Designing a minibinder against an Arthrobacter HPt domain protein

How does a small helical protein cover a surface that is both greasy and charged? This site, on an HPt domain-containing protein from Arthrobacter, mixes exposed hydrophobic side chains with polar ones that give up water reluctantly. All structures and effects on binding described here come from computation, not experiment.

The target sequence is: MPGADAAHRFAATYTRMLPARVERINQALDDGDDHQAMDAVLSLKISSAMVGALQMEQHCARLEDALARTDRTGAAAAGEDVTRHQAELEKVLRVPGNKLLPVQALDKEGCSTPNKTGTLESNQTH

The starting binder, 90 residues long, is: MDREEERRLIREILEALRNGDFEEAQRILRDVNPEMRQMFSALIEFFQNYRLPEERRRHILRDVLEFFKEFFGDDPDFERDIRDLIREFR

In silico complex, binder last:
Amino acid sequence: MPGADAAHRFAATYTRMLPARVERINQALDDGDDHQAMDAVLSLKISSAMVGALQMEQHCARLEDALARTDRTGAAAAGEDVTRHQAELEKVLRVPGNKLLPVQALDKEGCSTPNKTGTLESNQTH
Amino acid sequence: MDREEERRLIREILEALRNGDFEEAQRILRDVNPEMRQMFSALIEFFQNYRLPEERRRHILRDVLEFFKEFFGDDPDFERDIRDLIREFR
């Protein structure tokens, strides 16, 4: 199946390039160069969207937003989240059979059952 | 043969994105195979939602071209085409 092989190759390509793309972000943040940081984060953001790495895309969006507001503390925090998530992705992608990054439902929650006031209607875990 | 047509379509989509011609990019997308269509759709939507200055758009498209160069790296003809496109996108 040509399509399945292509999807595997896309994920492998993303994984191979991920360390350099994150390092570019971190270097720009260390240098205090918001212009280069914005360039680097947008590049990672689009690559993440292309391969379906939606959680990394969200971390990149938060970093982008912090940079646009000149929020140094928020940018540093979002940059740490990018690096942390890179480590998580490398752990998952190191397994040869794991071709597609997980798209976590942000929360299927979210609500507890006999929970807070005994409403059971929010039990979505079947 | 499939590979040659695929290269042409990819080049045309990327040129349309460089020019900001999103209607043309979407039109070309319909001729791309379904799996690559999903990936390119994400790319086109990104540039549509972000009205980037030309310099930044060019920088990001260059990074996208490097992604495809890595993806197709065993095809010297395609690698040459990608390298030429990178020069055009500076």
């Amino acid at each position: 199946m040509p399509g399945a092989d292509a999807a595997h190759r896309f994920a492998a390509t993303y994984t191979r390039m991920l360390p350099a793309r994150v390092e570019r972000i971190n270097q720009a943040l260390d240098d205090g160069d918001d212009h280069q940081a914005m360039d680097a984060v947008l590049s990672l953001k689009i690559s993440s969207a292309m391969v379906g790495a939606l959680q990394m895309e969200q971390h990149c969006a938060r970093l982008e937003d912090a940079l646009a507001r000149t929020d140094r503390t928020g940018a540093a925090a979002a940059g740490e989240d990018v690096t942390r998530h890179q480590a998580e992705l490398e752990k998952v992608l190191r397994v040869p059979g794991n071709k597609l990054l997980p798209v976590q439902a942000l929360d299927k929650e979210g609500c507890s059952t006999p929970n807070k006031t005994g409403t059971l209607e929010s039990n979505q875990t079947h | 043969m499939d590979r040659e047509e695929e290269r042409r379509l990819i080049r045309e989509i990327l040129e349309a994105l460089r020019n900001g011609d999103f209607e043309e990019a979407q039109r070309i997308l319909r001729d791309v195979n379904p799996e690559m269509r999903q990936m390119f759709s994400a790319l086109i939507e990104f540039f549509q939602n972000y009205r980037l200055p030309e310099e930044r758009r060019r920088h990001i498209l260059r990074d996208v071209l490097e992604f495809f160069k890595e993806f197709f790296g065993d095809d010297p003809d395609f690698e040459r085409d990608i390298r030429d496109l990178i020069r055009e996108f500076r």

The binder meets the site mainly through helices 3 and 4. Every swap is in the binder, and each trial is compared with the reference, the best design so far.

Trial 1. Phe46Leu/Tyr50Trp/His59Asp makes a much poorer predicted binder. In the reference, Phe46 rests on target Leu42 and Ile46, Tyr50 hydrogen-bonds to target Lys45 and Glu64, and His59 touches target Asp39. An aspartate there might repel Asp39, but the variant cannot be placed reliably, so the cause stays open.

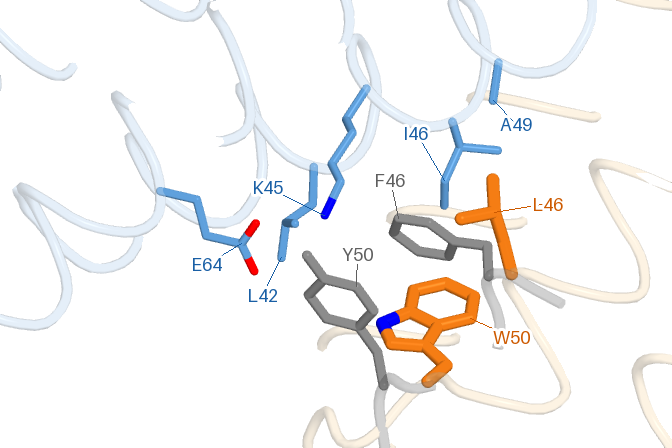
Tyr50Trp and Phe46Leu near target Leu42, Lys45, Ile46 and Glu64, with old side chains gray, new ones orange and target residues blue. Dashes in these pictures mark polar contacts in a single prediction; the text follows the consensus of the predictions, so the two can differ.

Trial 2. Glu35Met leaves predicted affinity about the same. This helix 3 residue stays against target Gly3 and trades Ala6 for Ala7, small neighbors that seem indifferent to its charge.

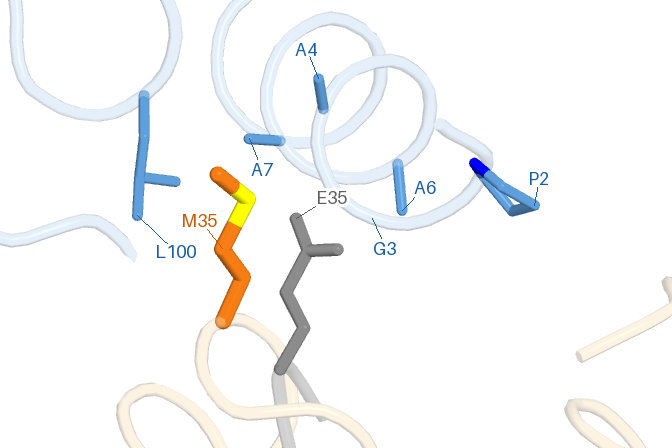
Glu35Met near target Gly3, Ala6 and Ala7.

Trial 3. Phe46Leu alone is computed to be unfavorable. Leucine keeps target Ile46 but no longer reaches Leu42. A broad ring probably covers this hydrophobic patch better than a smaller, branched side chain.

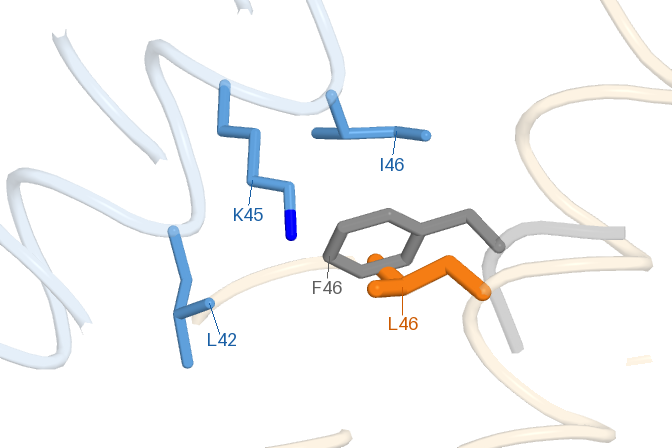
Phe46Leu beside target Leu42, Lys45 and Ile46.

Trial 4. Phe67Tyr gives a better predicted binder and becomes the reference. The ring, on helix 4, still lies against target Thr13, Tyr14 and Met17, while exchanging Met50 and Val51 for Phe10 and Ser47. Its hydroxyl can now hydrogen-bond to Ser47, and that bond or the altered packing may explain the gain.

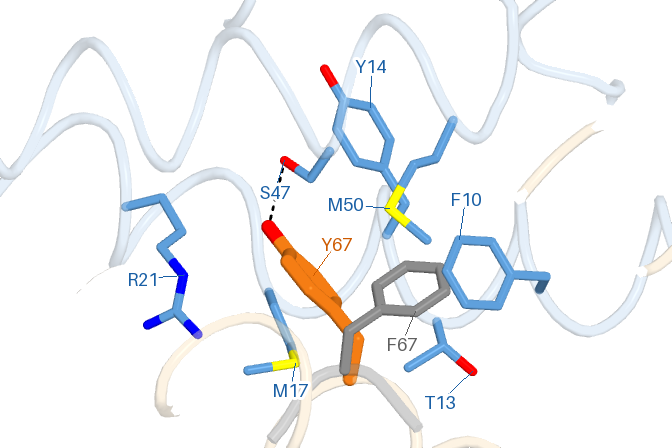
Phe67Tyr among target Phe10, Tyr14, Met17, Ser47 and Met50.

Trial 5. With Leu43His/Tyr50Arg/Glu66Leu, predicted affinity is far lower. Histidine brings polarity against target Ile46 and Met50. Arginine pairs with target Glu64 but sits close to the positive Lys45, and leucine gives up the salt bridge from Glu66 to target Arg21. Any of these could contribute.

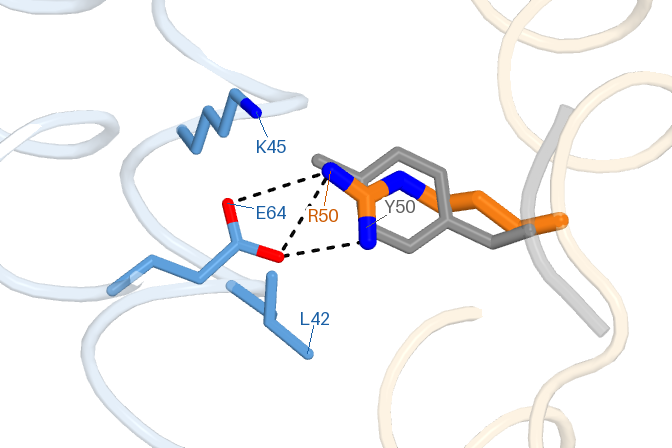
Tyr50Arg near target Leu42, Lys45 and Glu64.

Trial 6. Glu35Asp is computed to be roughly neutral. Glutamate only grazes target Gly3 and Ala4 in the current reference, whereas aspartate hydrogen-bonds to the backbone of Ala6. Such a peripheral bond may merely replace one with water.

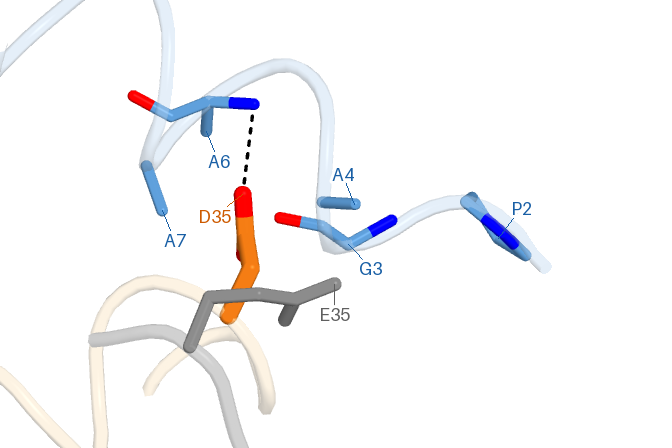
Glu35Asp near target Gly3, Ala4 and Ala6.

Trial 7. Phe46Tyr/Tyr67Val/Glu70Ile is expected to be a much weaker binder. Tyr46 gains a hydrogen bond to target Glu57, but Val67 keeps only target Met17 from the ring's broad footprint, and Ile70 cannot form the salt bridge to target Arg16. The lost packing at 67 is a likely, though unisolated, cause.

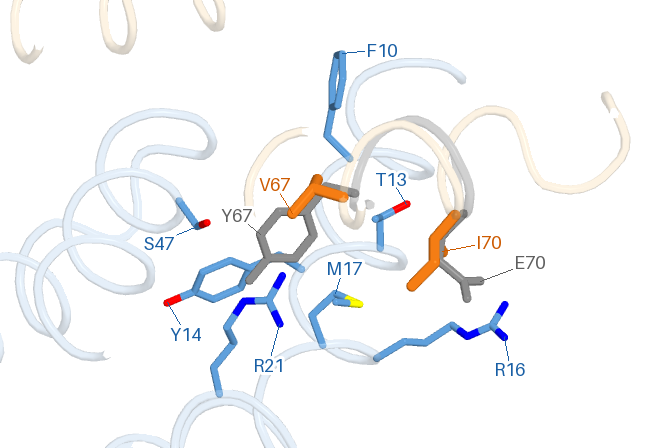
Tyr67Val and Glu70Ile facing target Phe10, Tyr14, Arg16 and Met17.

Trial 8. Tyr67Lys barely moves predicted affinity. Lysine loses the bond to target Ser47 and brings a like charge near Arg21, yet still packs against Phe10, Thr13, Tyr14 and Met17. Its long carbon chain apparently stands in for the ring, and the Ser47 bond looks dispensable.

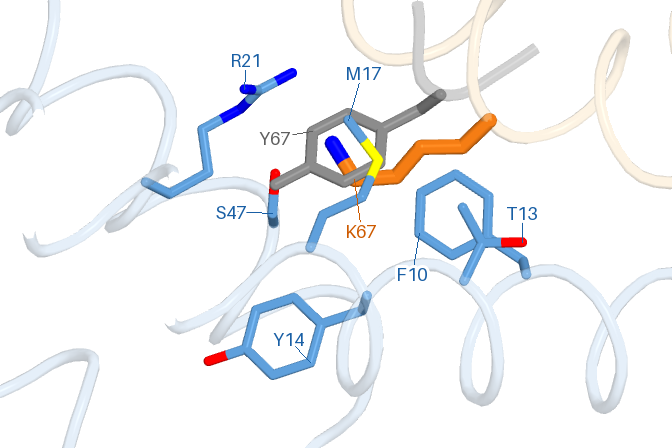
Tyr67Lys among target Phe10, Thr13, Tyr14, Met17 and Arg21.

Trial 9. Tyr50His is about as good a predicted binder as the reference. Histidine keeps the hydrogen bond to target Lys45 while letting go of Leu42 and Glu64, suggesting that a smaller polar ring suffices.

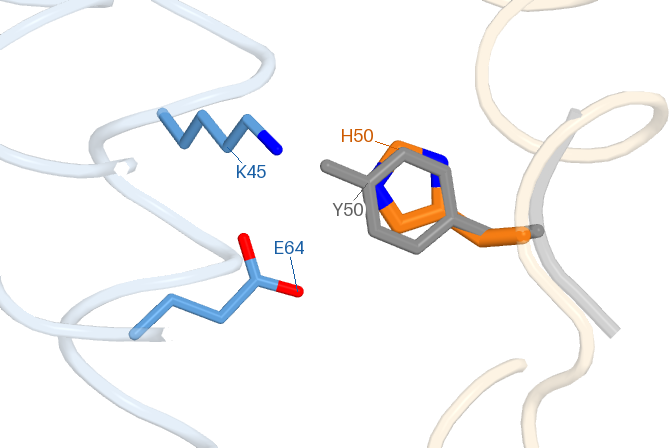
Tyr50His near target Lys45 and Glu64, with the old binder laid onto the new pose.

Trial 10. Glu70Met makes no appreciable difference to predicted binding. Packing on target Thr13 and Met17 persists, and the salt bridge to Arg16 becomes a simple contact. The charge pair seems to be worth no more than the packing that replaces it.

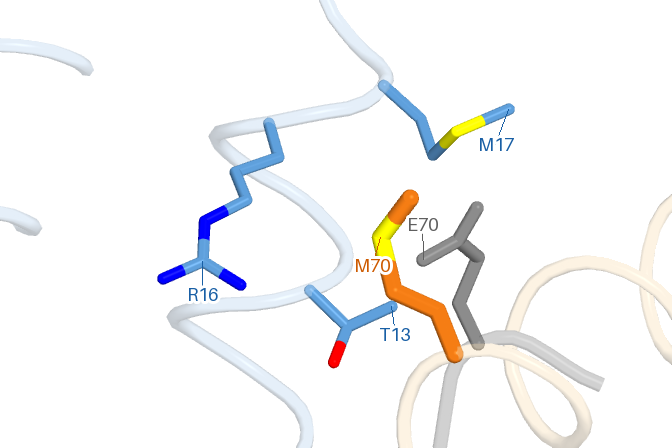
Glu70Met against target Thr13, Arg16 and Met17.

Trial 11. Glu35Asp/Met39Gly/Glu66Arg comes out level in predicted affinity. Asp35 touches target Ala6 but approaches the negative Asp5, Gly39 gives up most of methionine's packing on target Phe10 and Met50, and Arg66 loses the bridge to target Arg21. Binder Met36 now reaches Phe10, which may compensate.

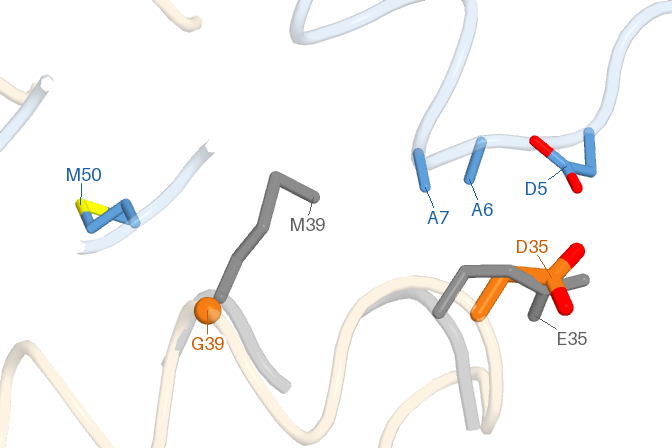
Glu35Asp and Met39Gly near target Asp5, Ala6 and Met50, with the old binder laid onto the new pose.

Trial 12. Tyr50Phe/Glu66Ile/Phe68Ile is computed to be strongly unfavorable. Without a hydroxyl, Phe50 keeps target Leu42 but cannot hydrogen-bond to Lys45 or Glu64. Ile66 drops the bridge to target Arg21, and Ile68 loses the old ring's contact with target Phe10. Since trial 11 tolerates losing that bridge, suspicion falls more on positions 50 and 68.

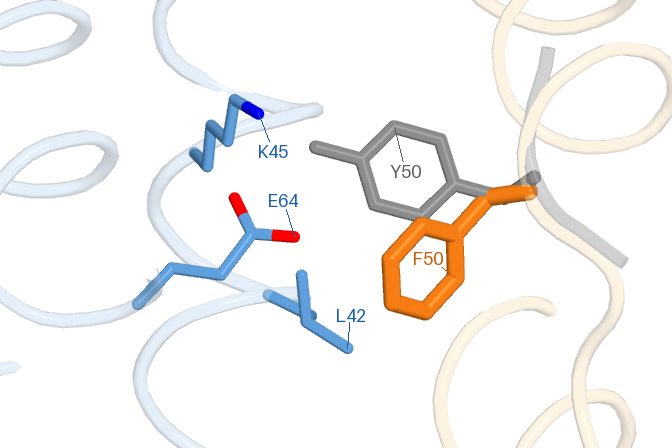
Tyr50Phe beside target Leu42, Lys45 and Glu64.

Trial 13. Tyr67Arg yields a far poorer predicted binder. Arginine retains target Phe10 and Thr13 but leaves Tyr14, Met17 and Ser47, and binder Asp63 and Glu66 lose contacts with target Arg21. Lysine also puts a positive charge near Arg21 without penalty, so the lost coverage of Tyr14 and Met17 is a likelier explanation than charge alone.

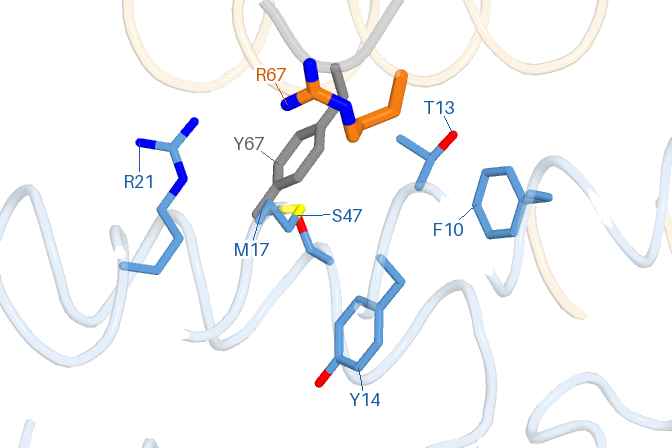
Tyr67Arg near target Phe10, Tyr14, Met17 and Arg21.

Trial 14. Predicted affinity is much lower for Leu43Glu/Val64Phe/Tyr67Ser. Glu43 leaves target Met50 and hardly reaches Ile46, while Phe64 touches Met50 as valine does. Ser67 replaces the ring's contacts with a hydrogen bond to target Arg21, and the binder shifts position. Stripping hydrophobic cover from both helices is plausibly the problem.

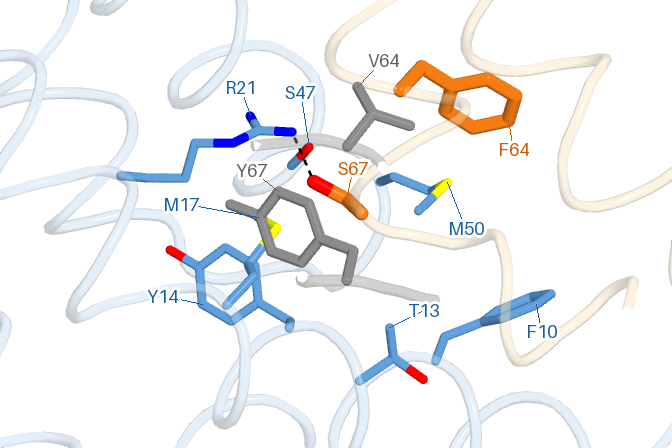
Tyr67Ser and Val64Phe near target Tyr14, Met17, Arg21 and Met50.

Trial 15. Phe46Tyr alone leaves predicted binding essentially unchanged. The ring keeps target Ile46 and exchanges Leu42 for Lys45, while binder Tyr50 loses target Glu64. Leucine also loses Leu42 but fares worse, so a large ring seems to matter more than that particular contact.

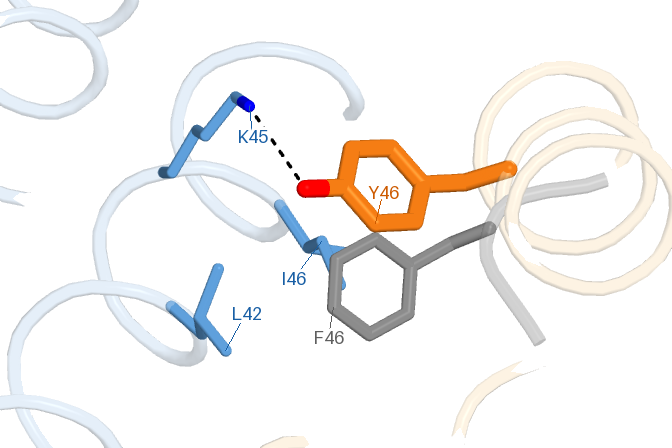
Phe46Tyr beside target Leu42, Lys45 and Ile46.

Trial 16. Ala42Asn/Tyr50Phe/Phe68Leu is expected to be a weaker binder. Where alanine simply rests on target Ala49, asparagine hydrogen-bonds to the backbone of Ala49 and Met50. However, Phe50 touches target Lys45 without bonding to it, and Leu68 slips off target Phe10. These losses echo trial 12, again without separating the two positions.

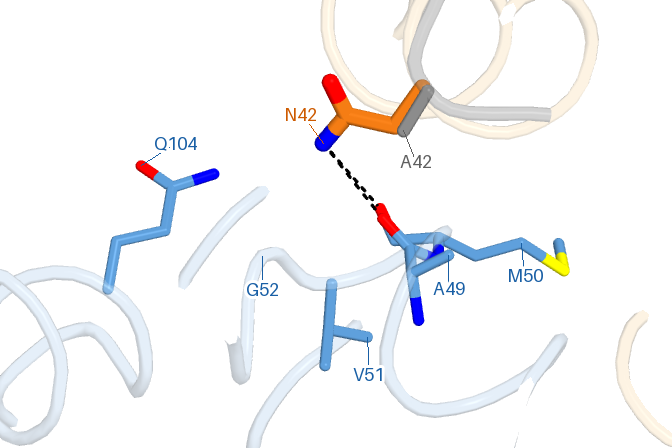
Ala42Asn near target Ala49 and Met50, with the old binder laid onto the new pose.

Trial 17. Met39Pro/His59Arg/Tyr67Phe is a better predicted binder and becomes the reference. Proline preserves packing on target Phe10 and Met50, arginine adds a salt bridge to the contact with target Asp39, and Phe67 trades target Ser47 for Met50. The binder also shifts, pairing its Glu6 with target Arg9 and bonding its Gln38 to the backbone of target Ala49. The Asp39 bridge is an appealing explanation, but no swap is tested alone in this setting.

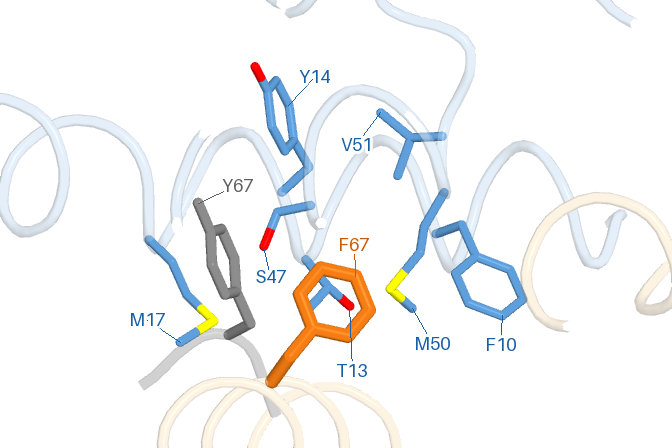
Tyr67Phe among target Phe10, Tyr14, Met17, Ser47 and Met50.

This design is the best overall, with much higher predicted affinity than the start and a confidently modelled interface. Because position 67 returns to phenylalanine, only Met39Pro/His59Arg distinguishes it from the start.

Its sequence is: MDREEERRLIREILEALRNGDFEEAQRILRDVNPEMRQPFSALIEFFQNYRLPEERRRRILRDVLEFFKEFFGDDPDFERDIRDLIREFR

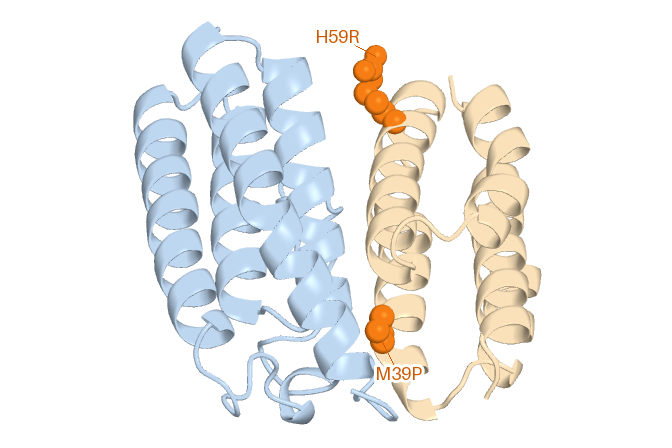
The final complex, with the target pale blue, the binder pale orange and side chains that differ from the start as orange spheres.

So what does this target want? The predictions favor hydrophobic coverage ringed by matching polar groups. Binder position 67 needs to span target Phe10, Thr13, Tyr14 and Met17, as tyrosine, phenylalanine and even lysine can. Position 46 prefers an aromatic ring over target Ile46. Less directly, the results support keeping Leu43 and Phe68 on the hydrophobic surface, and tyrosine or histidine at 50 to hydrogen-bond with target Lys45.

The best model also sets binder Arg56 and Arg59 against target Asp39, and binder Asp63 against target Arg21 and Ser43, although Arg56 and Asp63 are never varied. Pro39 is favored in the company of Arg59, while positions 35 and 70 tolerate the swaps tried singly. The predictions argue against leucine at 46 and arginine at 67 and, from combined swaps only, against short side chains at 67, polar ones at 43, and phenylalanine at 50 together with loss of the ring at 68.